Biochemist: The target is an NADP-dependent oxidoreductase domain-containing protein, or possibly one domain of it: MRMAELPSGEEVAAMGQGTWHMGENRSSREEEIRALQVGLDLGLTLIDTAEMYAQGEAERLTGEAITGRRDEVFLVTKVLPHHATLEGTVAACEQSLRRLGTDRIDLYLLHWRGRVPLEETLSAFDRLTASGRVRHWGVSNFDAGDMADLVALAGGQAVQADQILYNLCRRGCEFDLAPWCHDRGIPIMAYSPVEQGRLLGHPAIRGVAERHDATPAQVALAWTLRDDGVIAIPKASNASHVQENHAALEIRLAEEDLLVLDTAFPPPRAGRPLEML

The starting design is a 69-residue minibinder: MTKEEYEEAFERAEKEYREKMKSKGKEPTDEELMYYLMKKFDELLKLVDPSDAEKLDKVYIKFANRRFP

Folding the sequences together gives this model.
Amino acid sequence: MRMAELPSGEEVAAMGQGTWHMGENRSSREEEIRALQVGLDLGLTLIDTAEMYAQGEAERLTGEAITGRRDEVFLVTKVLPHHATLEGTVAACEQSLRRLGTDRIDLYLLHWRGRVPLEETLSAFDRLTASGRVRHWGVSNFDAGDMADLVALAGGQAVQADQILYNLCRRGCEFDLAPWCHDRGIPIMAYSPVEQGRLLGHPAIRGVAERHDATPAQVALAWTLRDDGVIAIPKASNASHVQENHAALEIRLAEEDLLVLDTAFPPPRAGRPLEML
Amino acid sequence: MTKEEYEEAFERAEKEYREKMKSKGKEPTDEELMYYLMKKFDELLKLVDPSDAEKLDKVYIKFANRRFP
Repeated sequence: MRMAELPSGEEVAAMGQGTWHMGENRSSREEEIRALQVGLDLGLTLIDTAEMYAQGEAERLTGEAITGRRDEVFLVTKVLPHHATLEGTVAACEQSLRRLGTDRIDLYLLHWRGRVPLEETLSAFDRLTASGRVRHWGVSNFDAGDMADLVALAGGQAVQADQILYNLCRRGCEFDLAPWCHDRGIPIMAYSPVEQGRLLGHPAIRGVAERHDATPAQVALAWTLRDDGVIAIPKASNASHVQENHAALEIRLAEEDLLVLDTAFPPPRAGRPLEML
Repeated sequence: MTKEEYEEAFERAEKEYREKMKSKGKEPTDEELMYYLMKKFDELLKLVDPSDAEKLDKVYIKFANRRFP
């Protein structure tokens, strides 16, 4: 299994499992649990969820999937920004722990920046880490300016990851945020690495896929993971898609492949607001 | 207010914002809409009776979950 390193020195799987839209439909619930469990069997041990997802049902579903296997899992969840006061963050974390059926979260993220001053949220993260309820904390949807504001605060340099929208057609972070994080050993967690499937029909991706005897989705994942310091969290709602995602780790994109993809999906030329899906 | 009335308030806010941007020859990104709706949520939270805060929160979370991972 390919690994990524956190600023703490802890190594985690560079490919994990996303859970957005899991737990929304009872008829698919058992299939979704099975998919997560197949992913764990394959070494996709990072599971990304959030208190927001399906109003807590994604966390409950995740908790069921990891029952008896908690120690194999690097568990990531998130607090909503309007909950992220000092006491609100602690309360949200305790509710997430109850839904997940566990006494600890491995990485706890602020889901995006809101009106609550970051100092309050950092104070909560400090309390939660001191008590052992959270091992690491990080952020999501923070641009380079947000990250600079964060690390200027007391305790802010302990940030372990920034989770953002990053894929072949969403490369804006490469202008400033990704280099900024790379220089500090902070991994980018890439959500929606296949753009919900919307980019997979592109001729350039299909051409590269044919050369590798692979699917377009596997090429998109391999591209997202092409450099160190990225953790990809593709969603797969069934075992077959989990296996397809895992197999993308074997793809080695040649310089010719990367040039074709850069031509079709050019890197950013200027800073733009951070994209969200 | 009922949950349905709060939902209508968020939908109305989104429609009004899109129309305002369209009058300037623009379409908002999903990110711009999200930050606008977060601001609307904050304004409503300051104005509602504290007994409605949980209801408003649940409506907003449902609205956000449909749009953002």

Where do they meet?

Structural biologist: The binder's second helix lies against target His82, Trp112 and Arg115, and its third against target Met52, Leu80, His82 and His83. Its tail reaches target Trp20, His111 and Tyr191. All structures and binding changes here are computed predictions, unconfirmed by measurement. Each step is compared with the baseline, the best design so far.

Biochemist: Does threonine in place of Asp42, in the binder's second helix, reduce affinity?

Structural biologist: Yes, predicted affinity decreases, so Asp42 stays. Aspartate forms a salt bridge with target Arg115, which uncharged threonine cannot do. That may explain the loss, though the variant's placement is uncertain.

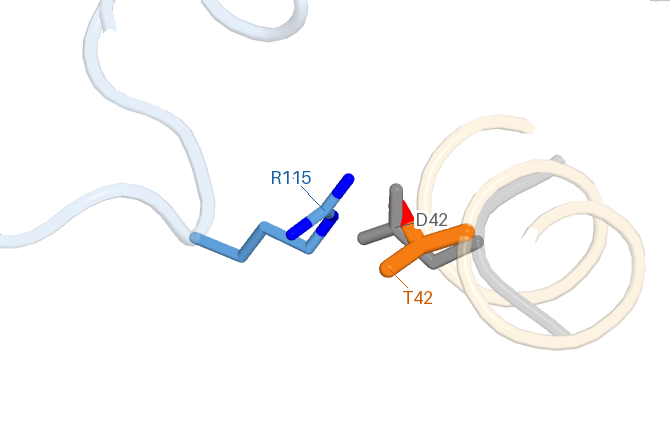
Threonine (orange) in place of Asp42 (gray), overlaid on the earlier pose beside target Arg115 (blue). Each close-up shows one of several predicted models, with close polar atoms joined by dashes; the text goes by what most predictions agree on, which may be fewer bonds.

Biochemist: How do glutamine in place of Met38 and tyrosine in place of Phe41 affect the favourability of binding?

Structural biologist: It goes up in the prediction, and both enter the baseline. Met38 rested on target Trp112, whereas glutamine meets target His82 and Arg115, hydrogen bonding to the arginine's backbone. Tyrosine keeps the ring contact with His82. The new bond may help, even as the binder loses others to target Trp20 and Glu24, but neither mutation can be credited alone.

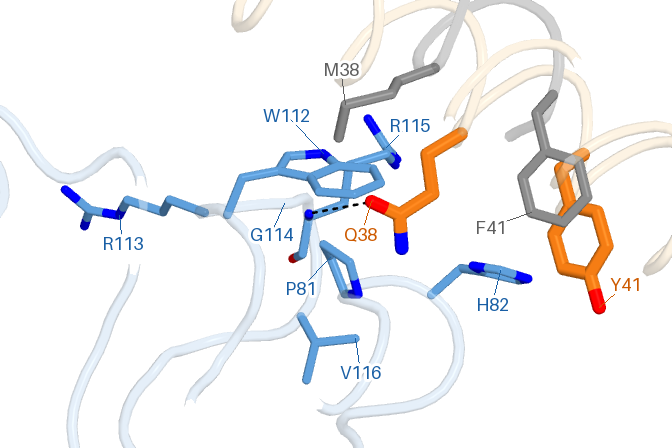
Glutamine in place of Met38 and tyrosine in place of Phe41, with target His82, Trp112 and Arg115.

Biochemist: Does glutamine in place of Tyr60, in the third helix, improve binding?

Structural biologist: No, predicted binding is far worse, and Tyr60 stays. Its ring lies against target His82, and glutamine probably cannot replace that broad surface. The variant has no reliable placement to confirm this.

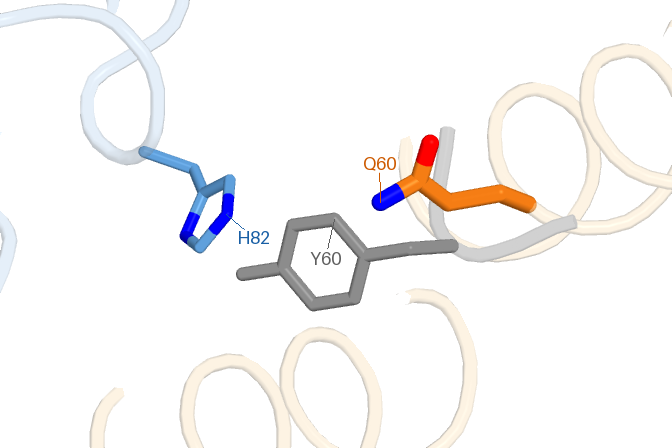
Glutamine in place of Tyr60, with target His82.

Biochemist: Take glutamine in place of Glu31, arginine in place of Gln38, phenylalanine in place of Tyr60 and lysine in place of Ala64. Does affinity fall?

Structural biologist: Yes, computed affinity falls sharply, so none is kept. Arginine would bring positive charge beside target Arg115, and lysine might crowd target Trp112, where alanine fitted. With four mutations and an uncertain pose, these are only possibilities.

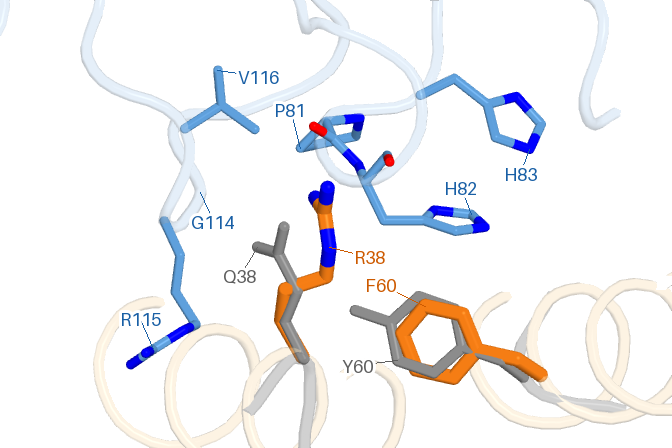
Arginine in place of Gln38 and phenylalanine in place of Tyr60, overlaid on the earlier pose near target His82 and Arg115.

Biochemist: How does favourability respond to glutamate in place of Tyr35, serine in place of Lys39, and valine in place of both Arg66 and Pro69?

Structural biologist: It is predicted to drop steeply, and the baseline stands. Binder Tyr35 and Lys39 leaned on target Arg115, Pro69 nestled against target Trp20 and Tyr191, and Arg66 had no consistent partner. Lost packing is plausible, but the variant cannot be positioned with confidence.

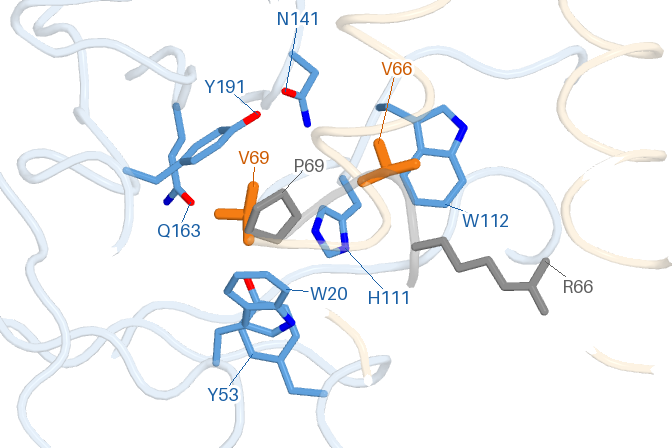
Valine in place of Pro69 and Arg66, with target Trp20, His111 and Tyr191.

Biochemist: Do arginine in place of Glu31 and phenylalanine in place of Arg67 improve binding?

Structural biologist: Yes, greatly in the prediction, and both are carried forward. Glu31 sat near two like charges, target Asp143 and Asp146. Arginine forms salt bridges with both, despite target Arg113 nearby. Binder residue 67 only grazes target Met276 and Leu277 before and after, so the charge reversal is the likelier cause, though it is not isolated.

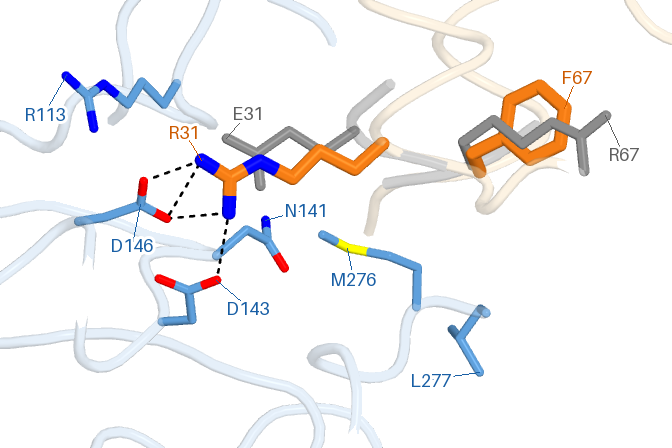
Arginine in place of Glu31 and phenylalanine in place of Arg67, with target Asp143, Asp146 and Met276.

Biochemist: Does isoleucine in place of Arg31 reduce affinity?

Structural biologist: No, modelled affinity seems steady, and Arg31 remains. Isoleucine gives up the salt bridges but escapes target Arg113 and settles against target Trp112 and Met276. Hydrophobic contact may compensate, and avoiding a negative charge here may matter more than having a positive one.

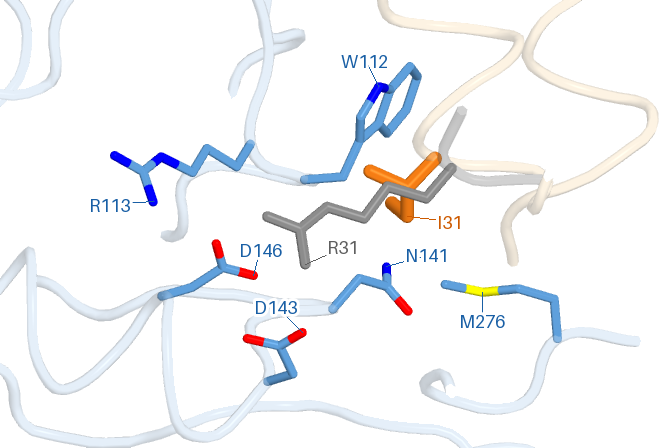
Isoleucine in place of Arg31, with target Trp112, Asp143, Asp146 and Met276.

Biochemist: What happens to favourability with aspartate in place of both Thr29 and Tyr35, isoleucine in place of Gln38 and arginine in place of Pro69?

Structural biologist: The computed drop is large, so all are discarded. Binder residue 29 nearly leaves target Pro273, residue 35 loses target Gly114 and Arg115, and residue 38 loses its bond to the Arg115 backbone. Arg69 gains hydrogen bonds to target Ser192 and Gln196 but approaches the target's positive Arg198. Several of these changes could share the blame.

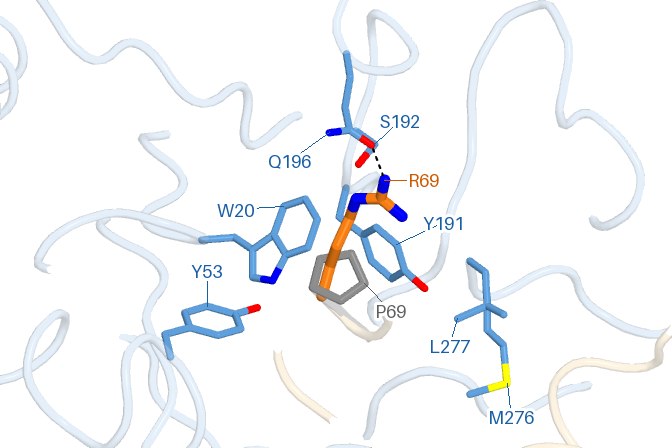
Arginine in place of Pro69, with target Trp20, Tyr191, Ser192 and Gln196.

Biochemist: Does serine in place of Asn65, in the third helix, improve binding?

Structural biologist: Yes, it is predicted to, and serine joins the baseline. Asparagine pressed against target Met52, while the smaller serine just brushes that residue and target Trp20. The contacts do not explain the gain.

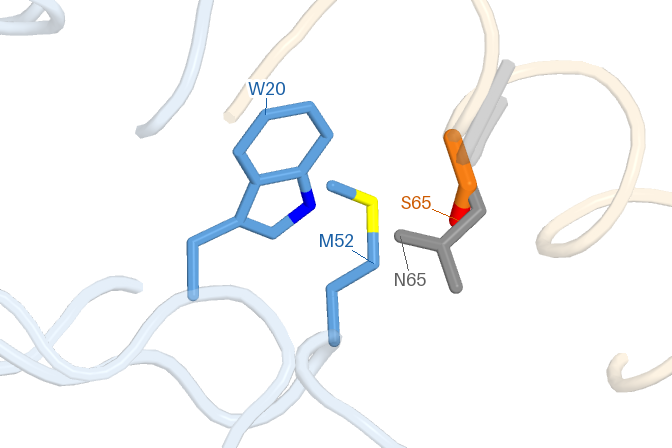
Serine in place of Asn65, with target Trp20 and Met52.

Biochemist: Do asparagine in place of Thr29 and methionine in place of Phe67 lower affinity?

Structural biologist: No, predicted affinity holds, and the baseline is unchanged. Loop residue 29 loosens against target Pro273, and residue 67 loses its faint contact with target Met276 and Leu277. Both positions appear peripheral.

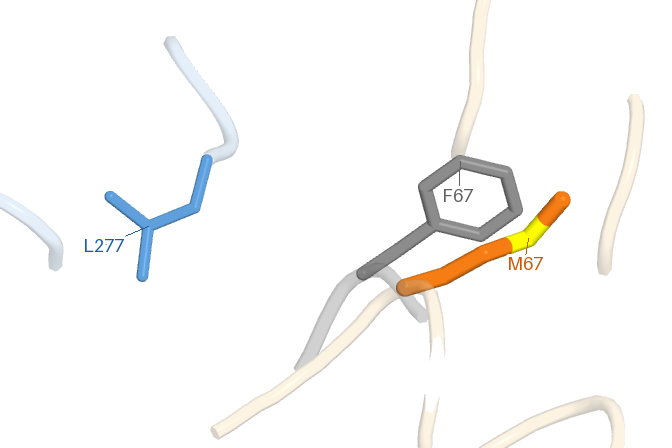
Methionine in place of Phe67, with target Leu277.

Biochemist: How is favourability affected by threonine in place of Phe68, in the tail?

Structural biologist: It is computed to rise, so threonine is kept. Phenylalanine lay against target Trp112, Asn141 and Met276. Threonine retains Trp112 and hydrogen bonds to target Asn141 and Tyr191, suggesting that this partly polar spot suits a small hydroxyl group better than a ring.

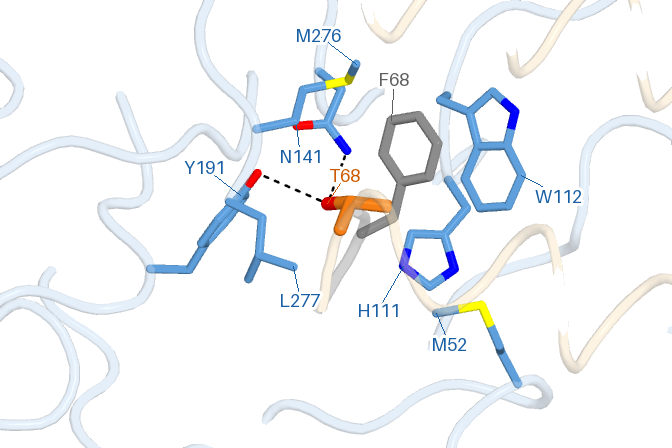
Threonine in place of Phe68, with target Trp112, Asn141 and Tyr191.

Biochemist: Do tryptophan in place of Asp42 and serine in place of Ile61 improve binding?

Structural biologist: No, modelled binding worsens, and neither is adopted. Tryptophan touches target Arg115 and Val116 but forfeits the salt bridge. Serine trades packing against target Leu80 and His82 for a hydrogen bond to that histidine. Either exchange could be costly.

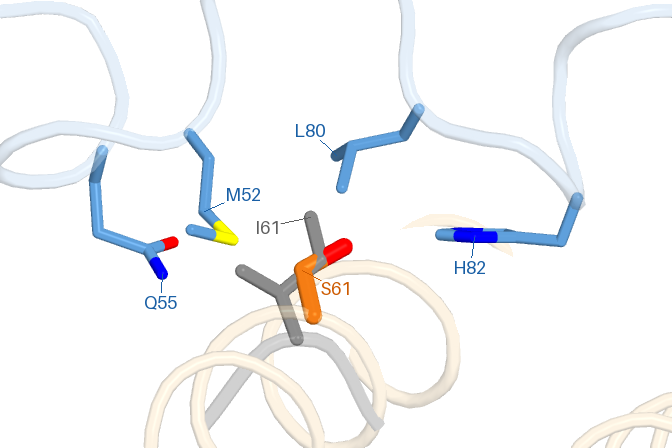
Serine in place of Ile61, with target Leu80 and His82.

Biochemist: Does glutamate in place of Asp42 reduce affinity?

Structural biologist: No, expected affinity is about the same, so the baseline keeps aspartate. The longer glutamate preserves the salt bridge to target Arg115 and adds packing there. Given the threonine result, charge seems more important than length.

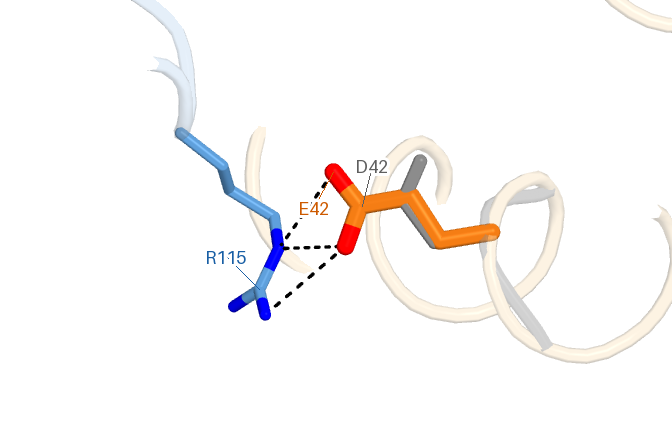
Glutamate in place of Asp42, with target Arg115.

Biochemist: What does tryptophan in place of Tyr35 do to favourability?

Structural biologist: It is essentially unaffected in the prediction, and Tyr35 stays. Both rings lie against target Arg115, so either aromatic face probably serves.

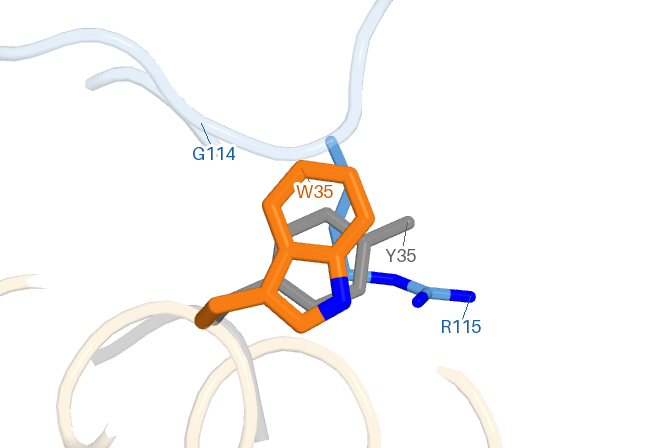
Tryptophan in place of Tyr35, with target Gly114 and Arg115.

Biochemist: Does binding improve with isoleucine in place of both Leu33 and Ala64, leucine in place of Met34 and glutamate in place of Asp42?

Structural biologist: Yes, predicted binding improves, and all four are kept. Leu34 maintains contact with target Trp112 and Met276, Ile64 offers Trp112 more hydrophobic surface than alanine, and Ile33 has no lasting target contact. Glu42 was neutral alone, so a better fit around Trp112 is plausible, though unproven. Elsewhere, binder Arg31 swaps its bridge to target Asp143 for a bond to the target's Asn141 backbone, and binder Thr68 shifts a bond from Asn141 to the Met276 backbone.

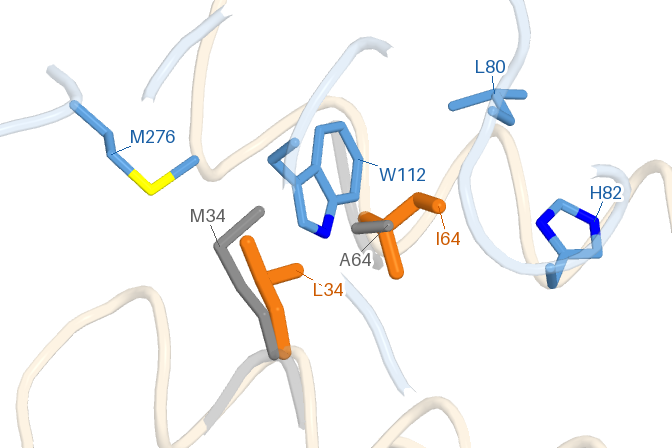
Leucine in place of Met34 and isoleucine in place of Ala64, with target Trp112 and Met276.

Biochemist: Which design is best overall?

Structural biologist: That one, with a confidently modelled interface and far better predicted binding than the start: MTKEEYEEAFERAEKEYREKMKSKGKEPTDREILYYLQKKYEELLKLVDPSDAEKLDKVYIKFISRFTP

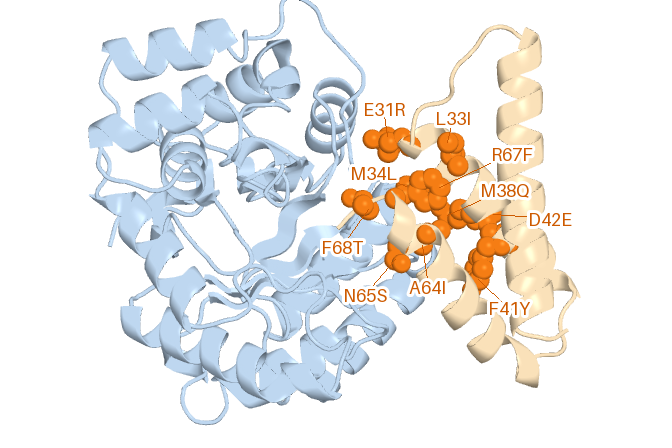
The final complex, with the target pale blue, the binder pale orange and side chains that differ from the start as orange spheres.

Biochemist: What does this target want from a binder?

Structural biologist: The predictions favour surrounding target Arg115 with an aromatic ring at binder position 35, glutamine at 38 and an acid at 42. Around target His82, they favour tyrosines at 41 and 60 and hydrophobic isoleucine at 61, alongside the binder's unvaried Asp57. Target Trp112 is best matched by aliphatic side chains at 34 and 64. Binder position 31 takes arginine or isoleucine, 65 and 68 suit small hydroxyl-bearing residues, and Pro69 fits against target Trp20 and Tyr191.

They argue against removing the charge at 42 or the ring at 60. Less certainly, because those mutations came in groups, they disfavour an acid at 31 or 35, shrinking Ile61, and replacing Gln38 or Pro69.